Client: A phenylalanine on one of the target's strands meets several residues of my 76-residue minibinder. The target is an LSM domain-containing protein from Hexamita inflata, possibly just one domain of it.

Target sequence: MDINSATDLLKIALQEKVKVYITDGSEIIGWLIAYDEQQNLVLKNATTKYLGIEKHFQTLFIRANNLKFLSKLDLSKEM

Starting binder: SLPPPTHYAAALFQGEAAREAYREALRDPRARRRLIRKARRKLREYYGDEVDELSDEEVLEYARNSVRAWELIERQ

This is the structural model for those sequences.
Amino acid sequence: MDINSATDLLKIALQEKVKVYITDGSEIIGWLIAYDEQQNLVLKNATTKYLGIEKHFQTLFIRANNLKFLSKLDLSKEM
Amino acid sequence: SLPPPTHYAAALFQGEAAREAYREALRDPRARRRLIRKARRKLREYYGDEVDELSDEEVLEYARNSVRAWELIERQ
């Protein structure tokens, strides 16, 4: 098992609020509820921002080939 | 207003029935048309009239990604 892989980051972020950066400049915030070894993601209660336009999704699938970067959001509880 | 450049799927379909509906759509043109109509209706909830700019192939891709999303959730 490769514990230093990007999959290890996803394992730690599972069930956490995350911010996802897409290769086209889109930013997505939501709760990471699933992933696979290719780094396809499923978020719940997600908000996307693209060119100033926001959209909201109860469940959102993100393809790995469009994923640029993911981070956990410490601010999700009470800001 | 602009379509997102990523492939992402709203929660259009759920469970084994959704997976089977997609498999039938690959094999049967009538099933394909039914799935496309259902998917456009669901996608309209998120994108409004912009869904009418999508080709049938693009709508099928959203349906496929929706099935993949639920498979990943079930396997988690």

Consultant: That is target F61. It pairs backbones with binder A9, while the binder's fourth helix lies over its ring. Every structure and every change in binding here is computed, not measured.

Client: Take P3G+N65D+L72I. Binder P3 grazes target Y50, N65 rests on target F61, and L72 on target Y35, D36, N40 and V42. Is this candidate a poorer binder?

Consultant: No, it is predicted to be about equivalent, so the start remains the parent sequence. G3 has no lasting contact, D65 adds a salt bridge to target R63, and I72 trades target N40 for A34. Binder R68 and R75 pair with target D36 and E37, yet the extra charge pairs bring no evident net gain.

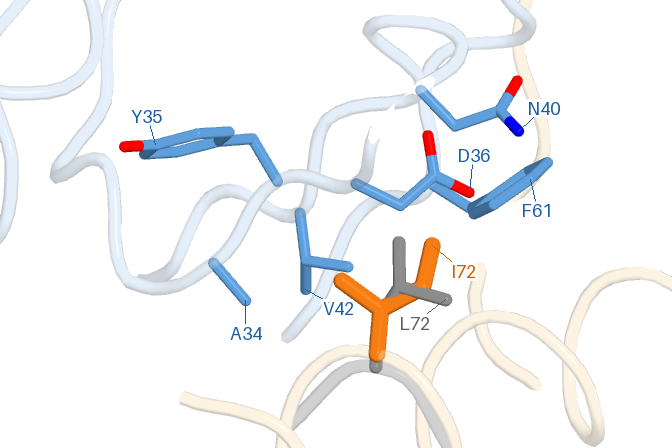
L72I beside target Y35, D36 and V42, with the old side chain gray, the new one orange and target residues blue. Each close-up shows one of several predicted models, with close polar atoms joined by dashes; a bond that most other predictions lack is treated as absent in the text.

Client: Binder Y8 lies against target F57 and L60. Say whether Y8K raises binding.

Consultant: It doesn't; predicted binding falls sharply, and no reliable complex emerges. Those hydrophobic neighbours probably need a broad ring, which a flexible, charged lysine replaces badly.

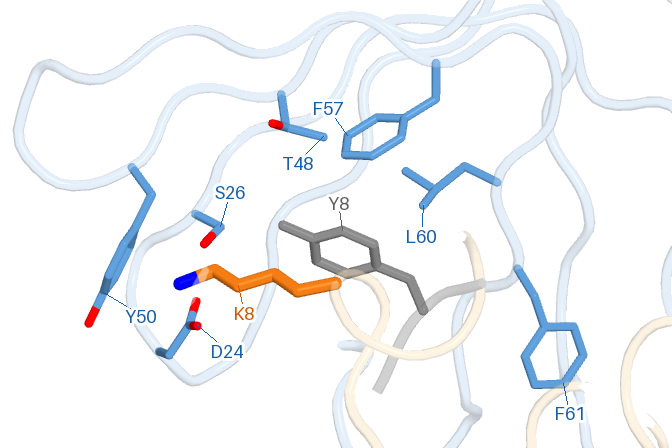
Y8K near target F57, L60 and F61.

Client: In H7F+Y46T+N65D, binder H7 brushes target F61, I62, R63 and N66, Y46 leans on target F57, and N65 on F61. Should it keep, gain or lose binding?

Consultant: It is likely to keep it, and the parent sequence stands. F7 finds no steady partner, D65 pairs with target R63, and T46 still touches target F57 while its backbone bonds to K55. A ring at binder position 46 seems dispensable in this combination.

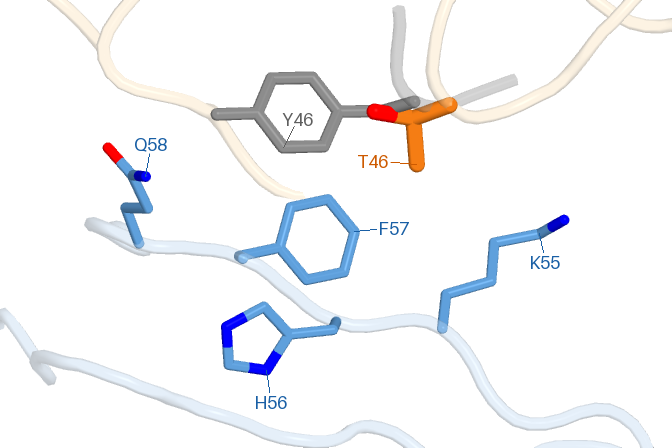
Y46T beside target K55 and F57.

Client: Binder A11 sits against target T59, and their backbones hydrogen-bond. Is complex formation favoured or disfavoured by A11K?

Consultant: Disfavoured, in the prediction. K11 leaves target T59, the binder's A9 loses its bond to target F61, and its Y8 and A10 lose contact with target L60 and F57. A long, charged side chain here appears to unsettle the whole strand pairing.

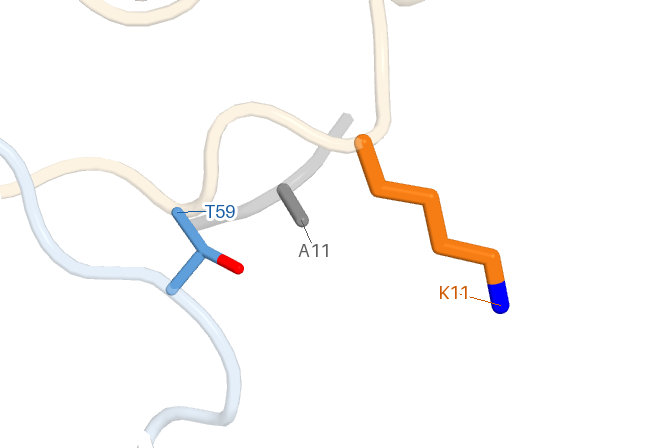
A11K next to target T59.

Client: Binder R68 lies on target F61, near the like-charged R63, and binder L72 covers the patch around target V42. Is R68G+L72F a poorer binder?

Consultant: Yes, far poorer by prediction, with no dependable placement on the target. Glycine may weaken the helix and uncover target F61, or phenylalanine may crowd the patch; the two effects cannot be separated.

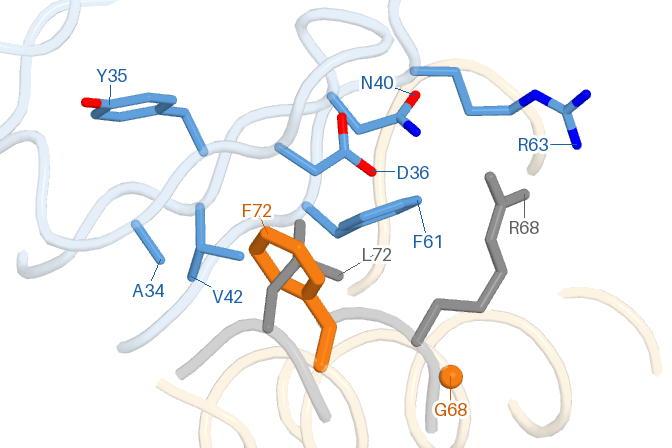
L72F+R68G with target Y35, V42, F61 and R63.

Client: Binder L2 only skims target Y50. Say whether L2I raises binding.

Consultant: It doesn't; computed binding is flat, and the substitution is left behind. I2 makes no persistent contact, so this tip of the binder probably contributes little.

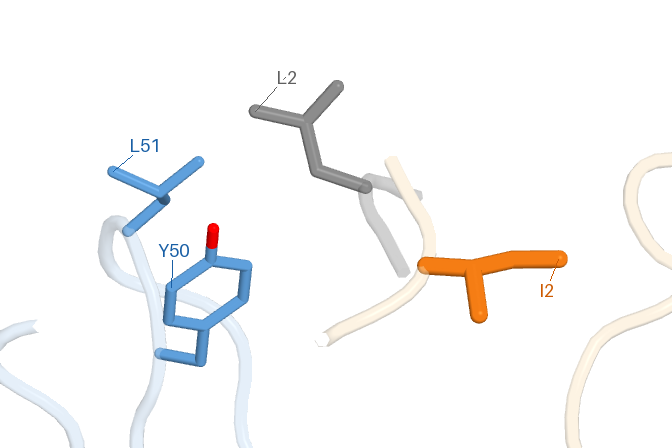
L2I near target Y50 and L51.

Client: Binder A10 touches target F57, and A11 pairs with target T59. Is A10K+A11D expected to keep, gain or lose binding?

Consultant: Likely to lose a great deal. The binder shifts, K10 just grazes target Q58 and T59, and D11 lets go. The bond to target F61 and binder Y8's contact with target L60 also vanish. Charges seem ill suited to this closely paired stretch, though either substitution could be responsible.

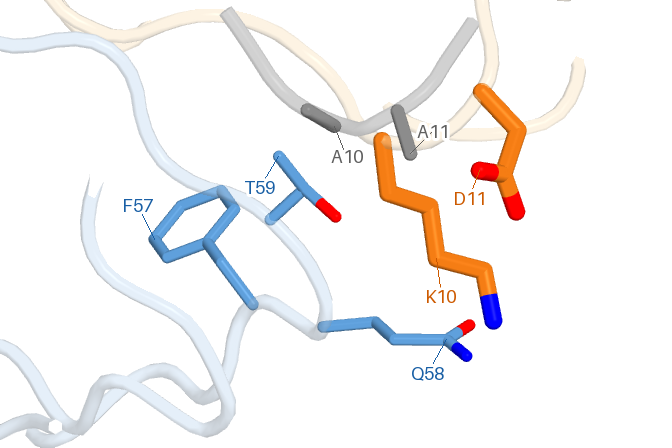
A10K+A11D alongside target F57, Q58 and T59.

Client: A10P+I73V alters that same contact with target F57, plus binder I73, which meets target I33 and V42. Is complex formation favoured or disfavoured?

Consultant: Favoured, as modelled, and this becomes the parent sequence. P10 and V73 keep the same partners. Proline may stiffen the strand in a suitable shape, or the smaller valine may fit more comfortably, but neither is tested alone.

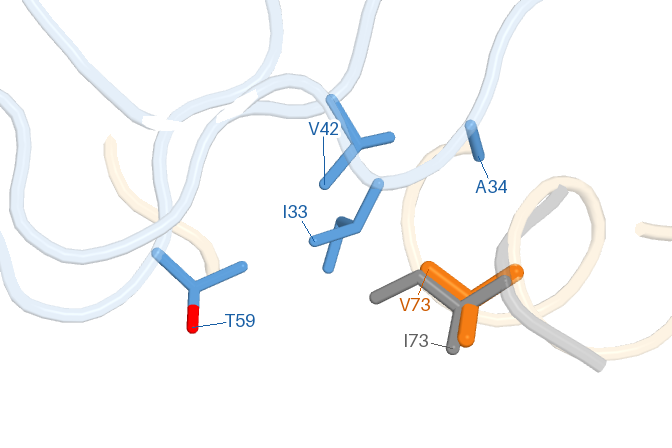
I73V beside target I33 and V42.

Client: Binder A9 bonds to target F61's backbone, and L72 now touches target A34 as well as its earlier partners. Is A9V+L72K a poorer binder than the new parent sequence?

Consultant: Yes, it is predicted to be much poorer, and no trustworthy bound arrangement appears. Valine could crowd the paired strands, or lysine could bury a charge against target V42.

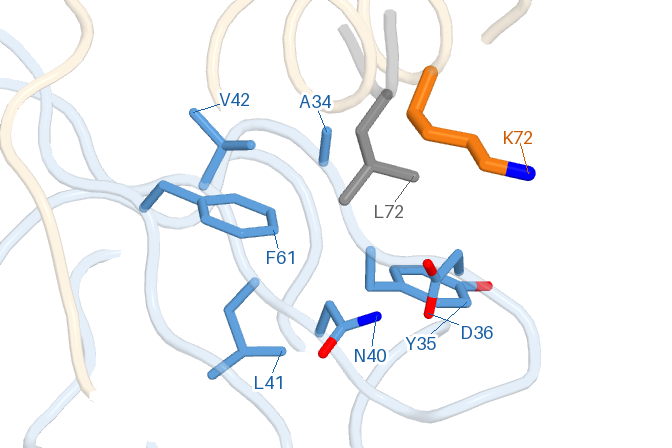
L72K among target A34, Y35, D36 and V42.

Client: Binder A18, in the first helix, has no regular contact with the target. Say whether A18P raises binding.

Consultant: It does in the prediction, and it joins the parent sequence. P18 stays off the target too, and binder H7 loses a hydrogen bond to target D24, so the contacts don't explain the gain. Proline might steady the binder's own fold.

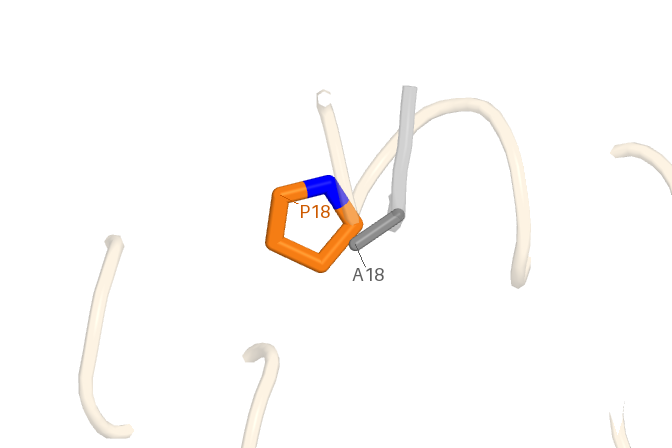
A18P, with no target residue near enough to draw.

Client: Binder P10 rests on target F57, and N65 on target F61. Does P10A+N65Q keep, gain or lose binding?

Consultant: It is likely to lose binding. Both contacts survive, but binder E61 loses a salt bridge to target R63. The result fits a useful stiffening by proline, although the longer glutamine could equally be the cause.

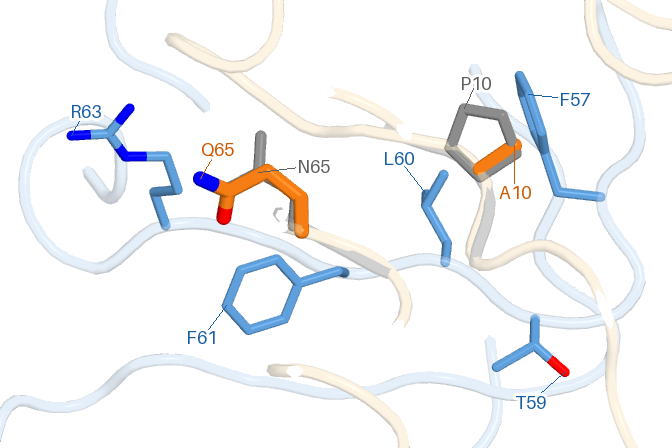
P10A+N65Q with target F57, F61 and R63.

Client: Binder H7 now contacts target I22, D24 and N66, and pairs backbones with target R63. Is complex formation favoured or disfavoured by H7S?

Consultant: Neither; it is computed to be about unchanged, so the parent sequence keeps histidine. S7 retains the backbone bond and the contact with target N66, and hydrogen-bonds to target D24, while binder E61 loses its salt bridge. The backbone probably matters more here than the ring.

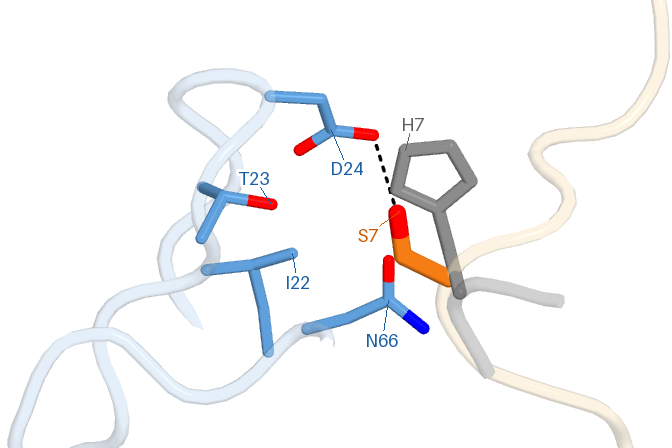
H7S near target I22, D24 and N66.

Client: H7L+A11I+Y46K changes that histidine, the alanine on target T59, and the tyrosine that leans on target F57 and bonds through its backbone to K55. Is it a poorer binder?

Consultant: Yes, the modelled loss is large. L7 and I11 preserve their backbone bonds, but K46 disengages, and binder Y47 and W70 lose target K55 and T59. Repulsion between binder K46 and target K55 is plausible, as is I11 displacing W70.

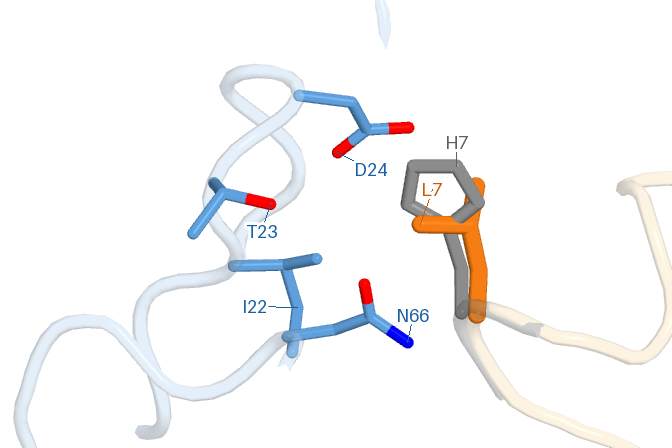
H7L beside target I22, D24 and N66.

Client: In H7G+A63V+N65D, binder H7 is again at target D24 and R63, binder A63 has no steady target contact, and N65 sits on target F61. Say whether this raises binding.

Consultant: It does, by prediction, and all three substitutions enter the parent sequence. G7 keeps only the backbone bond, V63 stays clear of the target, and binder Y8 gains contact with target F57. D65 replaces binder E61 as the salt-bridge partner of target R63, whose unfavourable closeness to binder R68 ends. That suits a positive site, but earlier candidates carrying N65D are level with their parent sequence, so it cannot take sole credit.

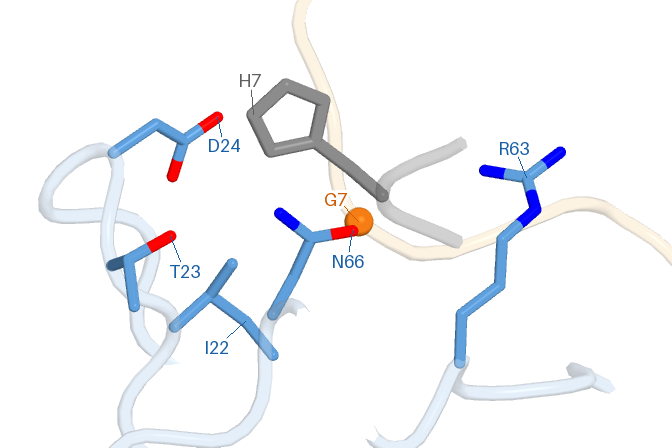
H7G with target D24, R63 and N66.

Client: With binder P10 on target F57 and A11 paired to target T59, should P10K+A11P keep, gain or lose binding?

Consultant: Likely to lose heavily. K10 still touches target F57 and P11 meets target T59 and L60, but the backbone bond to T59 is gone. Proline has no amide hydrogen to donate, which may explain that. Binder Y46, W70 and Q76 also shed contacts, and K10 may share the blame.

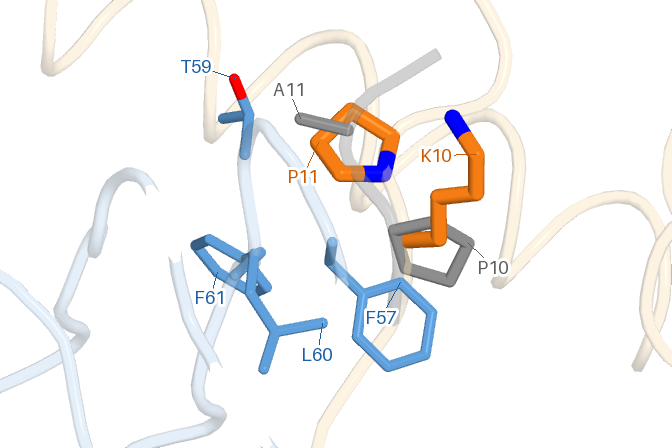
A11P+P10K along target F57, T59 and L60.

Client: Binder Y46 holds target K55 and F57, which Y47 touches only lightly. Is complex formation favoured or disfavoured by Y46P+Y47H?

Consultant: Strongly disfavoured, according to the prediction. H47 reaches target F57, but P46 loses both partners. Proline probably distorts the binder's second helix, though the histidine's effect is not isolated.

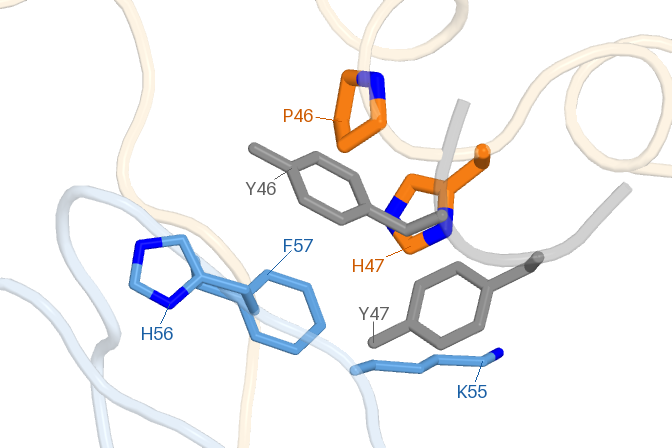
Y46P+Y47H near target K55, H56 and F57.

Client: Which design comes out best overall?

Consultant: The one carrying H7G+A10P+A18P+A63V+N65D+I73V. It is predicted to bind far better than the start, with a confidently modelled interface.

Final binder: SLPPPTGYAPALFQGEAPREAYREALRDPRARRRLIRKARRKLREYYGDEVDELSDEEVLEYVRDSVRAWELVERQ

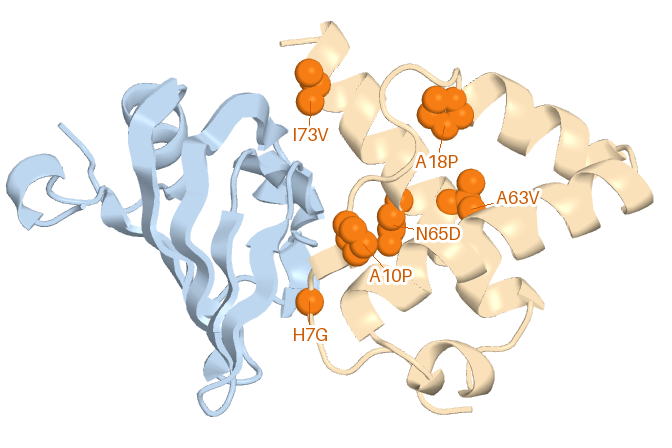
The final complex, with the target pale blue, the binder pale orange and side chains that differ from the start as orange spheres.

Client: What does this target want from a binder?

Consultant: The predictions favour backbone pairing from binder positions 7, 9 and 11 to target R63, F61 and T59. Position 7 can be small, while 9 and 11 are safest as alanine. Binder Y8 supplies a ring against target I28, T48, F57, L60 and I62, and binder P10 and Y46 also meet F57.

On the binder's fourth helix, the favoured design covers target F61 with D65, R68 and A69, offers that aspartate to target R63, and rests W70 on target T59. Branched hydrophobic side chains at 72 and 73 suit the patch around target V42. Away from the interface, binder P18 is favoured too.

Avoid lysine at binder positions 8 and 11. On the weaker evidence of combined substitutions, also avoid valine at 9, lysine at 10, aspartate or proline at 11, lysine or proline at 46, glycine at 68, and phenylalanine or lysine at 72.